# Editing a nanobody against a Lachnospiraceae DUF3006 domain-containing protein

Target sequence: MNIAEGTMAVIDRIEDGIVTVELEDETIVHWKKEEMPEGIKEGYVLCYQKGQWVIDMAAYEKRKREIEEMLFDFFD

Starting nanobody: QVQLVESGGGLVQAGGSLRLSCAASGSIDNIISMGWYRQAPGKERELVAAILSNGRIKYADSVKGRFTISRDNAKNTVYLQMNSLKPEDTAVYYCNFPQLDIRRLNPTIEDYWGKGTPVTVSS

Backbone model:
């Protein structure tokens, strides 16, 4: 499977050396943990750049904040 | 898996005080709020007090000025100090720690509730 430059994904699960990710088109793919950047955690956002997955902490934090703010508004 | 354990309930005379505690065990990520609800027999469960993850606090009108919610984030524990108790406060008190699951592009809420701690306020 060819992954386009700039493709975003979310880490669904890290188990037994396999990282499961959901791509922006909802496709589920599996990668070896050795092919992933250091420090990955479930729920992190990845961006595909120059043949490698890179953690996008800014995207992760922005996404989390936007979801939380929507939920806080409904809570009120 | 998250388990919530309430404590501190019991029988108290009107005008008295109780302090409820709720501790979470297990893996806790992305808690949206830590809160207390109550349900009296024959009534719907209602919000009593909650602390949102951004620090905002919300109280039911019926408890403002009498109840104080606080938290200890290091212990994943929320407290409810109940002063000037009235018979109308008699209920089972439940803690609630909704957790945001962002492991998918379409996020979900994992809603965790304690078993409840009964509070009886006698006149």
């Amino acid at each position: 499977m060819n992954i386009a430059e700039g493709t975003m994904a979310v880490i669904d699960r890290i188990e037994d050396g396999i990282v499961t990710v959901e791509l922006e088109d909802e496709t589920i793919v599996h990668w070896k943990k050795e092919e992933m950047p250091e420090g990955i955690k479930e729920g992190y956002v990845l961006c595909y750049q120059k043949g490698q997955w890179v953690i996008d902490m800014a995207a992760y934090e922005k996404r989390k904040r936007e979801i939380e703010e929507m939920l806080f508004d409904f809570f009120d | 898996q998250v388990q919530l354990v309430e404590s501190g309930g019991g029988l108290v005379q009107a005008g008295g005080s109780l302090r409820l505690s709720c501790a979470a065990s297990g893996s806790i990520d992305n808690i949206i709020s830590m809160g207390w609800y109550r349900q009296a027999p024959g009534k719907e469960r209602e919000l009593v007090a909650a602390i949102l993850s951004n620090g905002r606090i919300k109280y039911a009108d019926s408890v403002k000025g009498r109840f104080t919610i606080s938290r200890d984030n290091a212990k994943n524990t929320v407290y409810l100090q109940m002063n000037s108790l009235k018979p109308e406060d008699t209920a089972v008190y439940y803690c609630n720690f909704p957790q945001l699951d962002i492991r998918r592009l379409n996020p979900t809420i994992e809603d965790y509730w304690g078993k409840g701690t009964p509070v009886t306020v006698s006149s």

The target site combined a helical face (Tyr60, Arg63, Lys64, Ile67, Leu71, Phe72), nearby Phe75 and Asp76, and an acidic strand-and-loop patch (Asp12, Glu22, Glu24, Glu42). The nanobody's CDR1 and CDR2 met the helix and the residues just beyond it, while CDR3 spanned helix and patch.

All structures and binding verdicts here were computed, not measured. Numbering runs sequentially along each chain, and every edit is to the nanobody.

## Ser53→Asn

On this prediction, Ser53→Asn would weaken binding. In CDR2, Ser53 only grazed target Glu68 and Phe72. The mutant had no reliable pose, leaving the cause unclear.

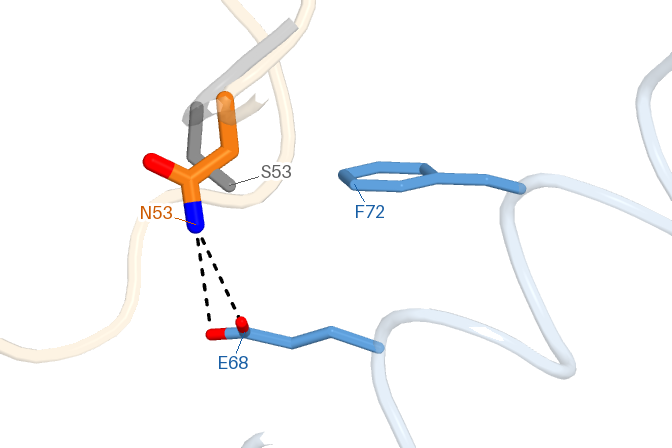
Ser53→Asn near target Glu68 and Phe72, with the old side chain gray, the new one orange and target residues blue. Here and below, any dashes link polar atoms that lie close in one sampled model; some don't hold up in repeat predictions, and the text doesn't count them.

## Lys58→Gln/Leu100→Arg

This pair was expected to reduce binding. CDR2's Lys58 had packed against target Phe75 and hydrogen-bonded to its backbone, while CDR3's Leu100 rested on target Ile67. Arginine seems a poor partner for isoleucine, but no dependable pose emerged and either edit could be responsible.

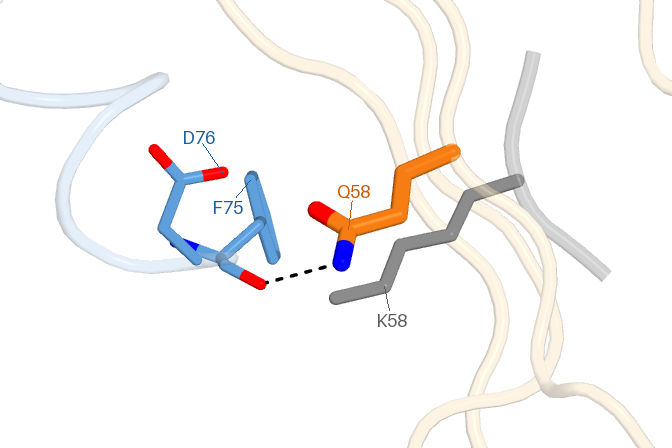
Lys58→Gln beside target Phe75 and Asp76.

## Ser53→Asn/Arg103→Lys

Set against the starting design, this mutant's predicted binding was far inferior. CDR3's Arg103 had lain against target Asp12 and salt-bridged target Glu42. The pose was uncertain, but Asn53 alone had cost less, suggesting that lysine's charge could not replace arginine's broad guanidinium group.

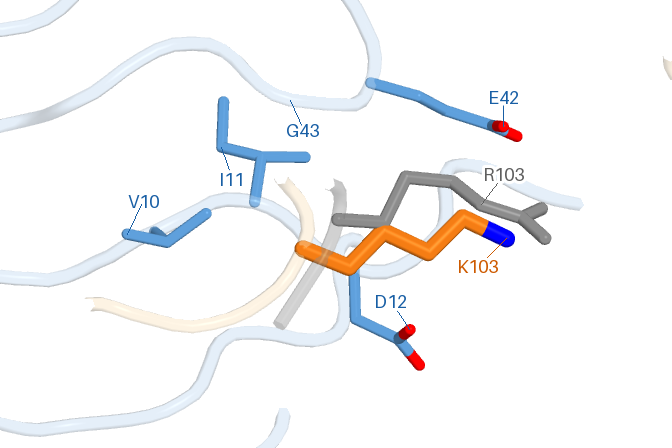
Arg103→Lys near target Asp12 and Glu42.

## Leu105→Val

I'd call Leu105→Val a predicted winner, and it became the best design so far. Valine gave up this CDR3 position's packing on target Val10 and Glu24 but kept both packing and a backbone hydrogen bond with Glu22. Its backbone also bonded to target Arg63, and nanobody Asn106 gained a hydrogen bond to target Glu26. The smaller side chain may have let the loop settle better.

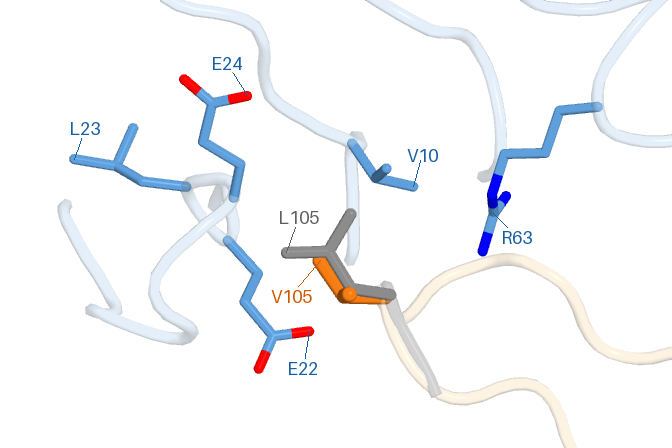
Leu105→Val among target Val10, Glu22, Glu24 and Arg63.

## Arg104→Phe

Arg104→Phe would weaken binding, according to the prediction. Both residues packed on target Asp12 and Glu22 and made a backbone hydrogen bond to Arg63, so the contacts don't explain it. Losing a positive charge beside two acids is a plausible cause.

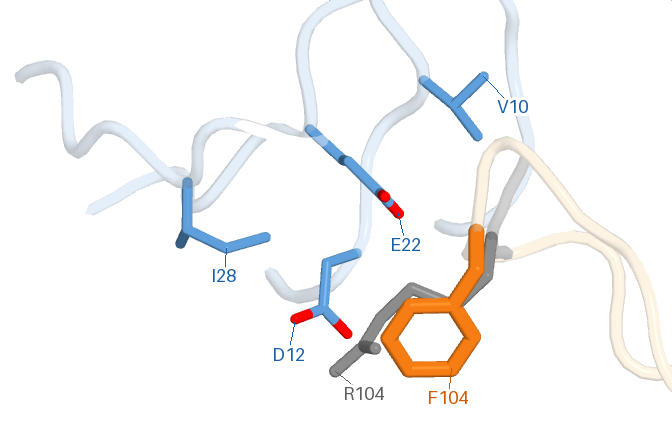
Arg104→Phe next to target Asp12 and Glu22.

## Val105→Glu/Ile109→Lys

These edits were expected to weaken binding greatly, and no trustworthy pose was found. One put an acid where valine had touched target Glu22, and the other put a charge where CDR3's Ile109 had touched target Leu71. Either mismatch could have mattered.

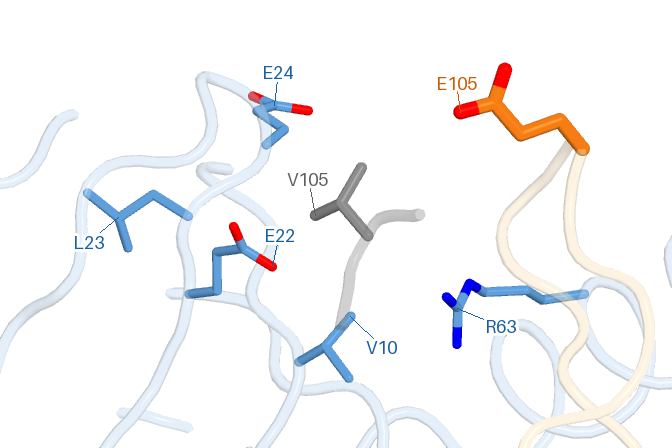
Val105→Glu, laid onto the earlier design's pose, near target Glu22, Glu24 and Arg63.

## Lys58→Val/Pro107→Asp

Compared with the best design so far, this mutant was predicted to bind far worse. Valine could not supply Lys58's hydrogen bond to target Phe75, and aspartate replaced a CDR3 proline that had packed on target Ile67. The pose was unresolved, and the two effects cannot be separated.

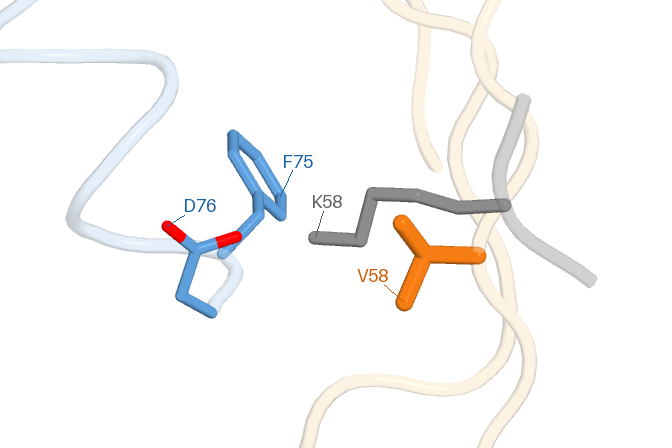
Lys58→Val beside target Phe75 and Asp76.

## Pro98→Leu/Ile109→Leu

I'd call this pair a big predicted winner, and both edits were carried forward. Pro98 in CDR3 had made no steady contact, whereas Leu98 packed on target Leu71, which position 109 now only brushed. Nanobody Ile32 gained packing on target Ile67 and Glu68, and Leu47 reached target Phe75.

Some contacts went, including nanobody Asn30's hydrogen bond to target Lys64 and Ile102's packing on target Tyr60. Better hydrophobic coverage of the helix probably outweighed them, though neither edit was tested alone.

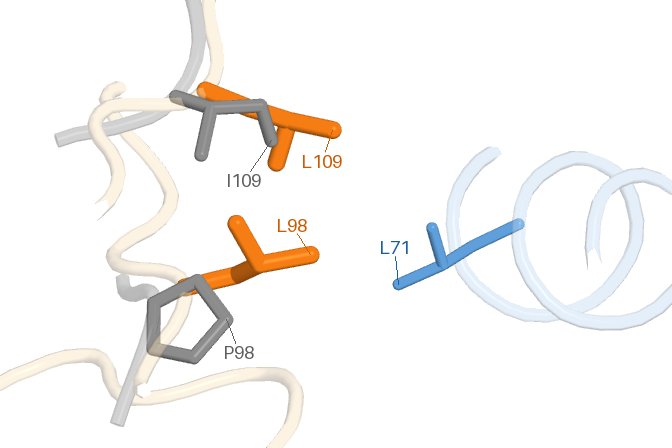
Pro98→Leu/Ile109→Leu around target Leu71.

## Ile102→Trp

On this prediction, Ile102→Trp would make binding much weaker. CDR3's Ile102 had nestled against target Gly43, Arg63 and Lys64, with a backbone hydrogen bond to Arg63. Tryptophan lost all of these and packed only on target Tyr60, suggesting it was too bulky for the spot.

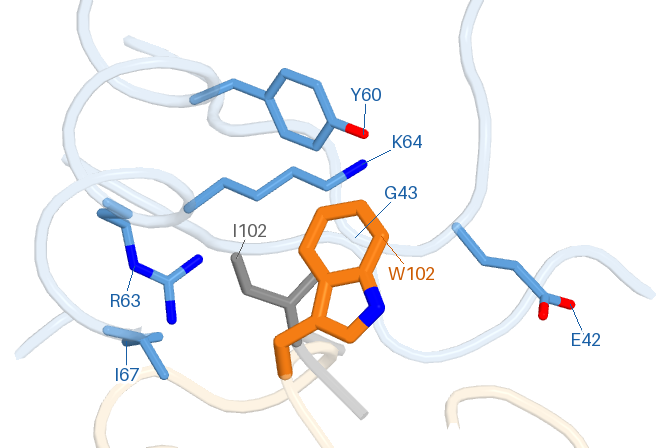
Ile102→Trp among target Gly43, Tyr60, Arg63 and Lys64.

## Leu100→Pro

Leu100→Pro was expected to cut binding sharply. Proline still touched target Ile67, but nanobody Ile102 traded target Arg63 and Lys64 for Tyr60, and Leu52 lost target Phe75. Proline's constrained backbone may have reshaped CDR3.

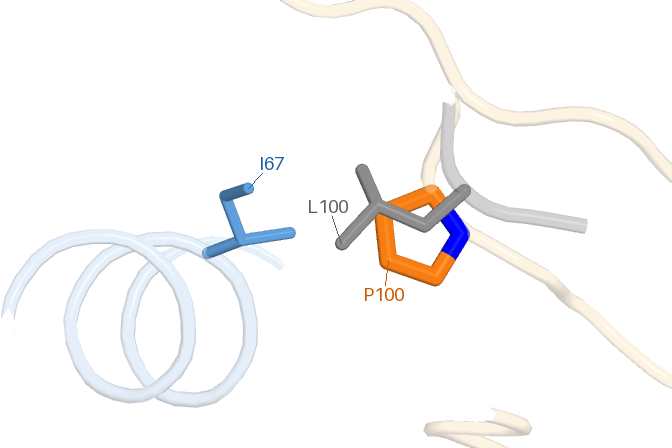
Leu100→Pro against target Ile67.

## Arg103→His/Val105→Arg

Against the best design so far, predicted binding was far inferior, with no convincing pose. Mostly neutral histidine would struggle to replace Arg103's salt bridge to target Glu42, and arginine might crowd valine's place beside target Glu22. Neither explanation was isolated.

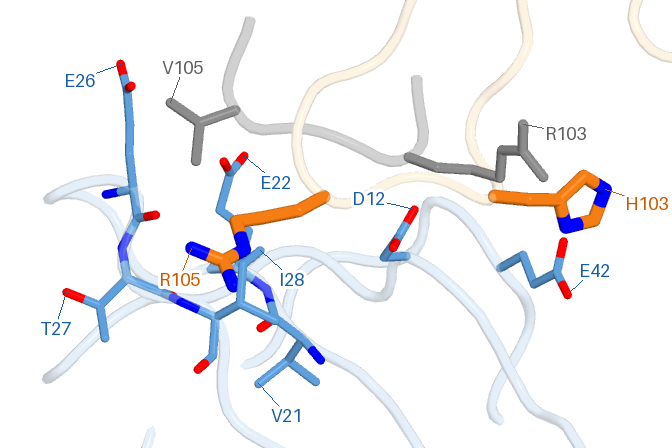
Arg103→His/Val105→Arg, laid onto the earlier design's pose, near target Asp12, Glu22, Glu26 and Glu42.

## Lys58→Arg/Leu109→Gly

I'd call this combination a heavy predicted loser. Arg58 kept lysine's packing on target Phe72, Phe75 and Asp76 and added a salt bridge to Asp76, while Gly109 lost the faint touch on target Leu71. Despite other new contacts, nanobody Arg103 lost its salt bridge to target Glu42. Glycine may have loosened CDR3, although Arg58 could also have shifted the fit.

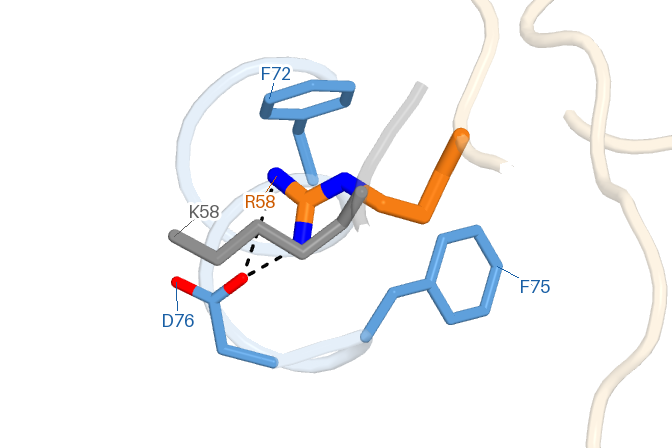
Lys58→Arg beside target Phe72, Phe75 and Asp76.

## Ile32→Asn/Ile102→Leu

Together these would make binding much weaker, by this prediction. CDR1's Ile32 had packed on target Ile67, Glu68 and Leu71. Asparagine retained packing only on Leu71 and hydrogen-bonded to Glu68. Leu102 swapped target Gly43 for Tyr60 while keeping Arg63 and Lys64. The lost hydrophobic cover at 32 looked the likelier cause, but this mutant alone could not establish that.

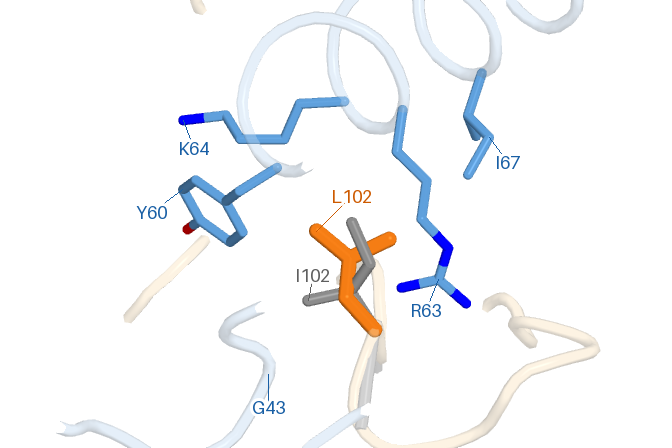
Ile102→Leu among target Gly43, Tyr60, Arg63 and Lys64.

## Asp29→Ser/Ile102→Leu

This pair was expected to improve binding, and it became the best design so far. Neither residue at CDR1 position 29 made steady contact. Leu102 packed on target Tyr60 and Arg63 and kept the backbone bond to Arg63, giving up Gly43 and Lys64. Leucine's shape might have helped, as might removing a negative charge against an acidic target, so the credit stays with the pair.

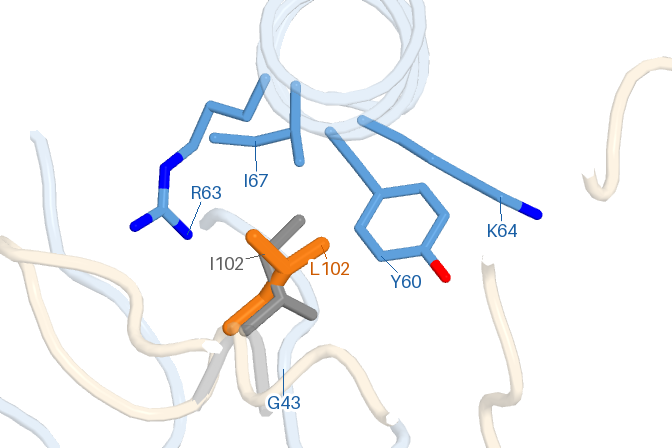
Ile102→Leu near target Tyr60, Arg63 and Lys64.

## Ile32→Asn

Measured against the best design so far only in the model, Ile32→Asn bound far worse. Asparagine hydrogen-bonded to target Glu68 but lost all of isoleucine's packing on Ile67, Glu68 and Leu71. Nanobody Asn54 also lost packing and a backbone bond with Glu68. One new hydrogen bond apparently could not replace that hydrophobic contact.

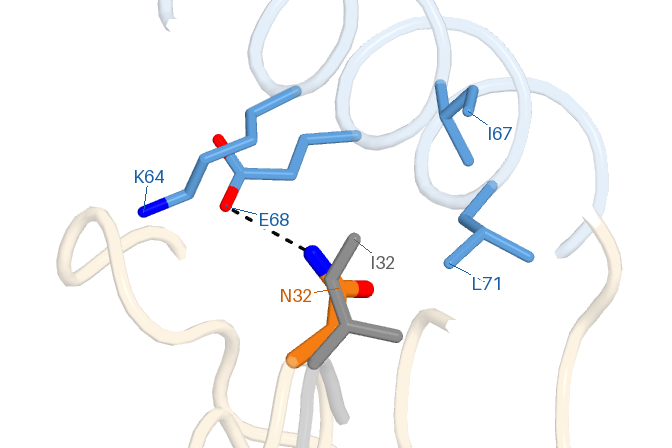
Ile32→Asn facing target Ile67, Glu68 and Leu71.

## Arg104→Lys/Val105→Leu

I'd call this mutant a predicted loser. Lys104 kept the salt bridge that arginine now made to target Asp12 but lost packing on Glu22. Leu105 regained target Val10 and Glu24, while nanobody Asn106 lost its bond to target Glu26. That mirrored the earlier comparison at 105, though Lys104 may have contributed.

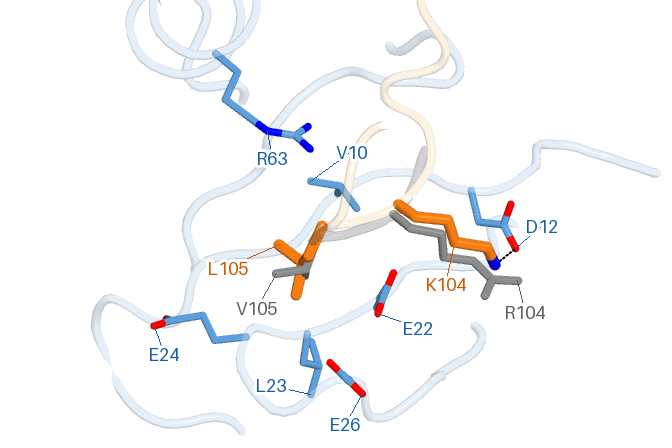
Arg104→Lys/Val105→Leu near target Val10, Asp12, Glu22, Glu24 and Glu26.

## Asn54→His/Leu100→Thr

On this prediction, these edits would weaken binding substantially. In CDR2, His54 kept packing and one hydrogen bond with target Glu68 and reached Arg65, but lost asparagine's backbone bond. Thr100 scarcely touched target Ile67, where leucine had packed on both Lys64 and Ile67. Nanobody Leu102 also lost packing on target Arg63. Either edit could have loosened the hold on the helix.

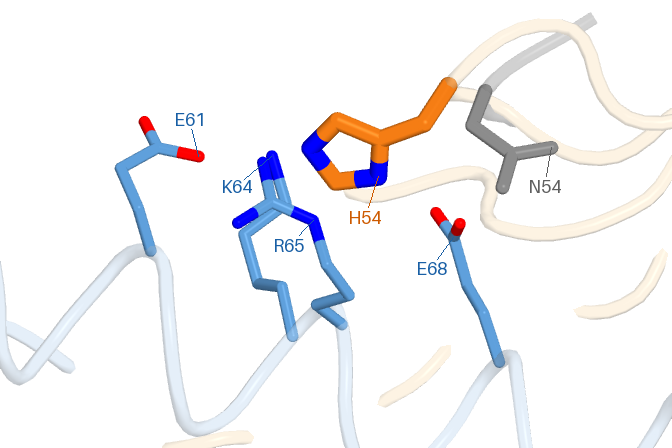
Asn54→His beside target Arg65 and Glu68.

## The resulting design

The overall best carried Asp29→Ser/Pro98→Leu/Ile102→Leu/Leu105→Val/Ile109→Leu. It had a confidently modelled interface and was predicted to bind far better than the start.

Final nanobody: QVQLVESGGGLVQAGGSLRLSCAASGSISNIISMGWYRQAPGKERELVAAILSNGRIKYADSVKGRFTISRDNAKNTVYLQMNSLKPEDTAVYYCNFLQLDLRRVNPTLEDYWGKGTPVTVSS

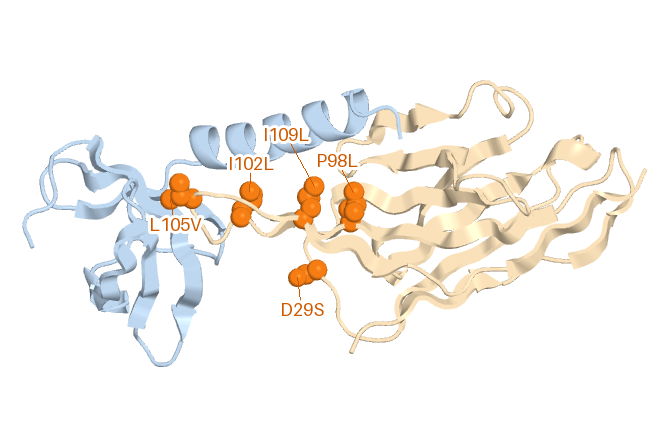
The final complex, with the target pale blue, the nanobody pale orange and side chains that differ from the start as orange spheres.

## What this target wants

Along the target helix, the predictions favored nonpolar side chains: nanobody Ile32, Leu52, Leu98, Leu100 and Pro107 around target Ile67 and Leu71, and a medium-sized aliphatic residue at 102 against target Tyr60 and Arg63. Nanobody Ser53 and Asn54 hydrogen-bonded to target Glu68, while Arg56 and Lys58 covered Phe72.

At the acidic patch, they favored arginines at 103 and 104, paired with target Glu42 and Asp12. A compact valine at 105 went with backbone bonds to target Glu22 and Arg63, and with Asn106 reaching target Glu26.

The clearest things to avoid were asparagine at 32 or 53, proline at 100, tryptophan at 102 and phenylalanine at 104. Adding charges against the helix's hydrophobic residues also fared badly, though only in paired edits. An extra salt bridge or hydrogen bond did not rescue predicted binding when established contacts were lost.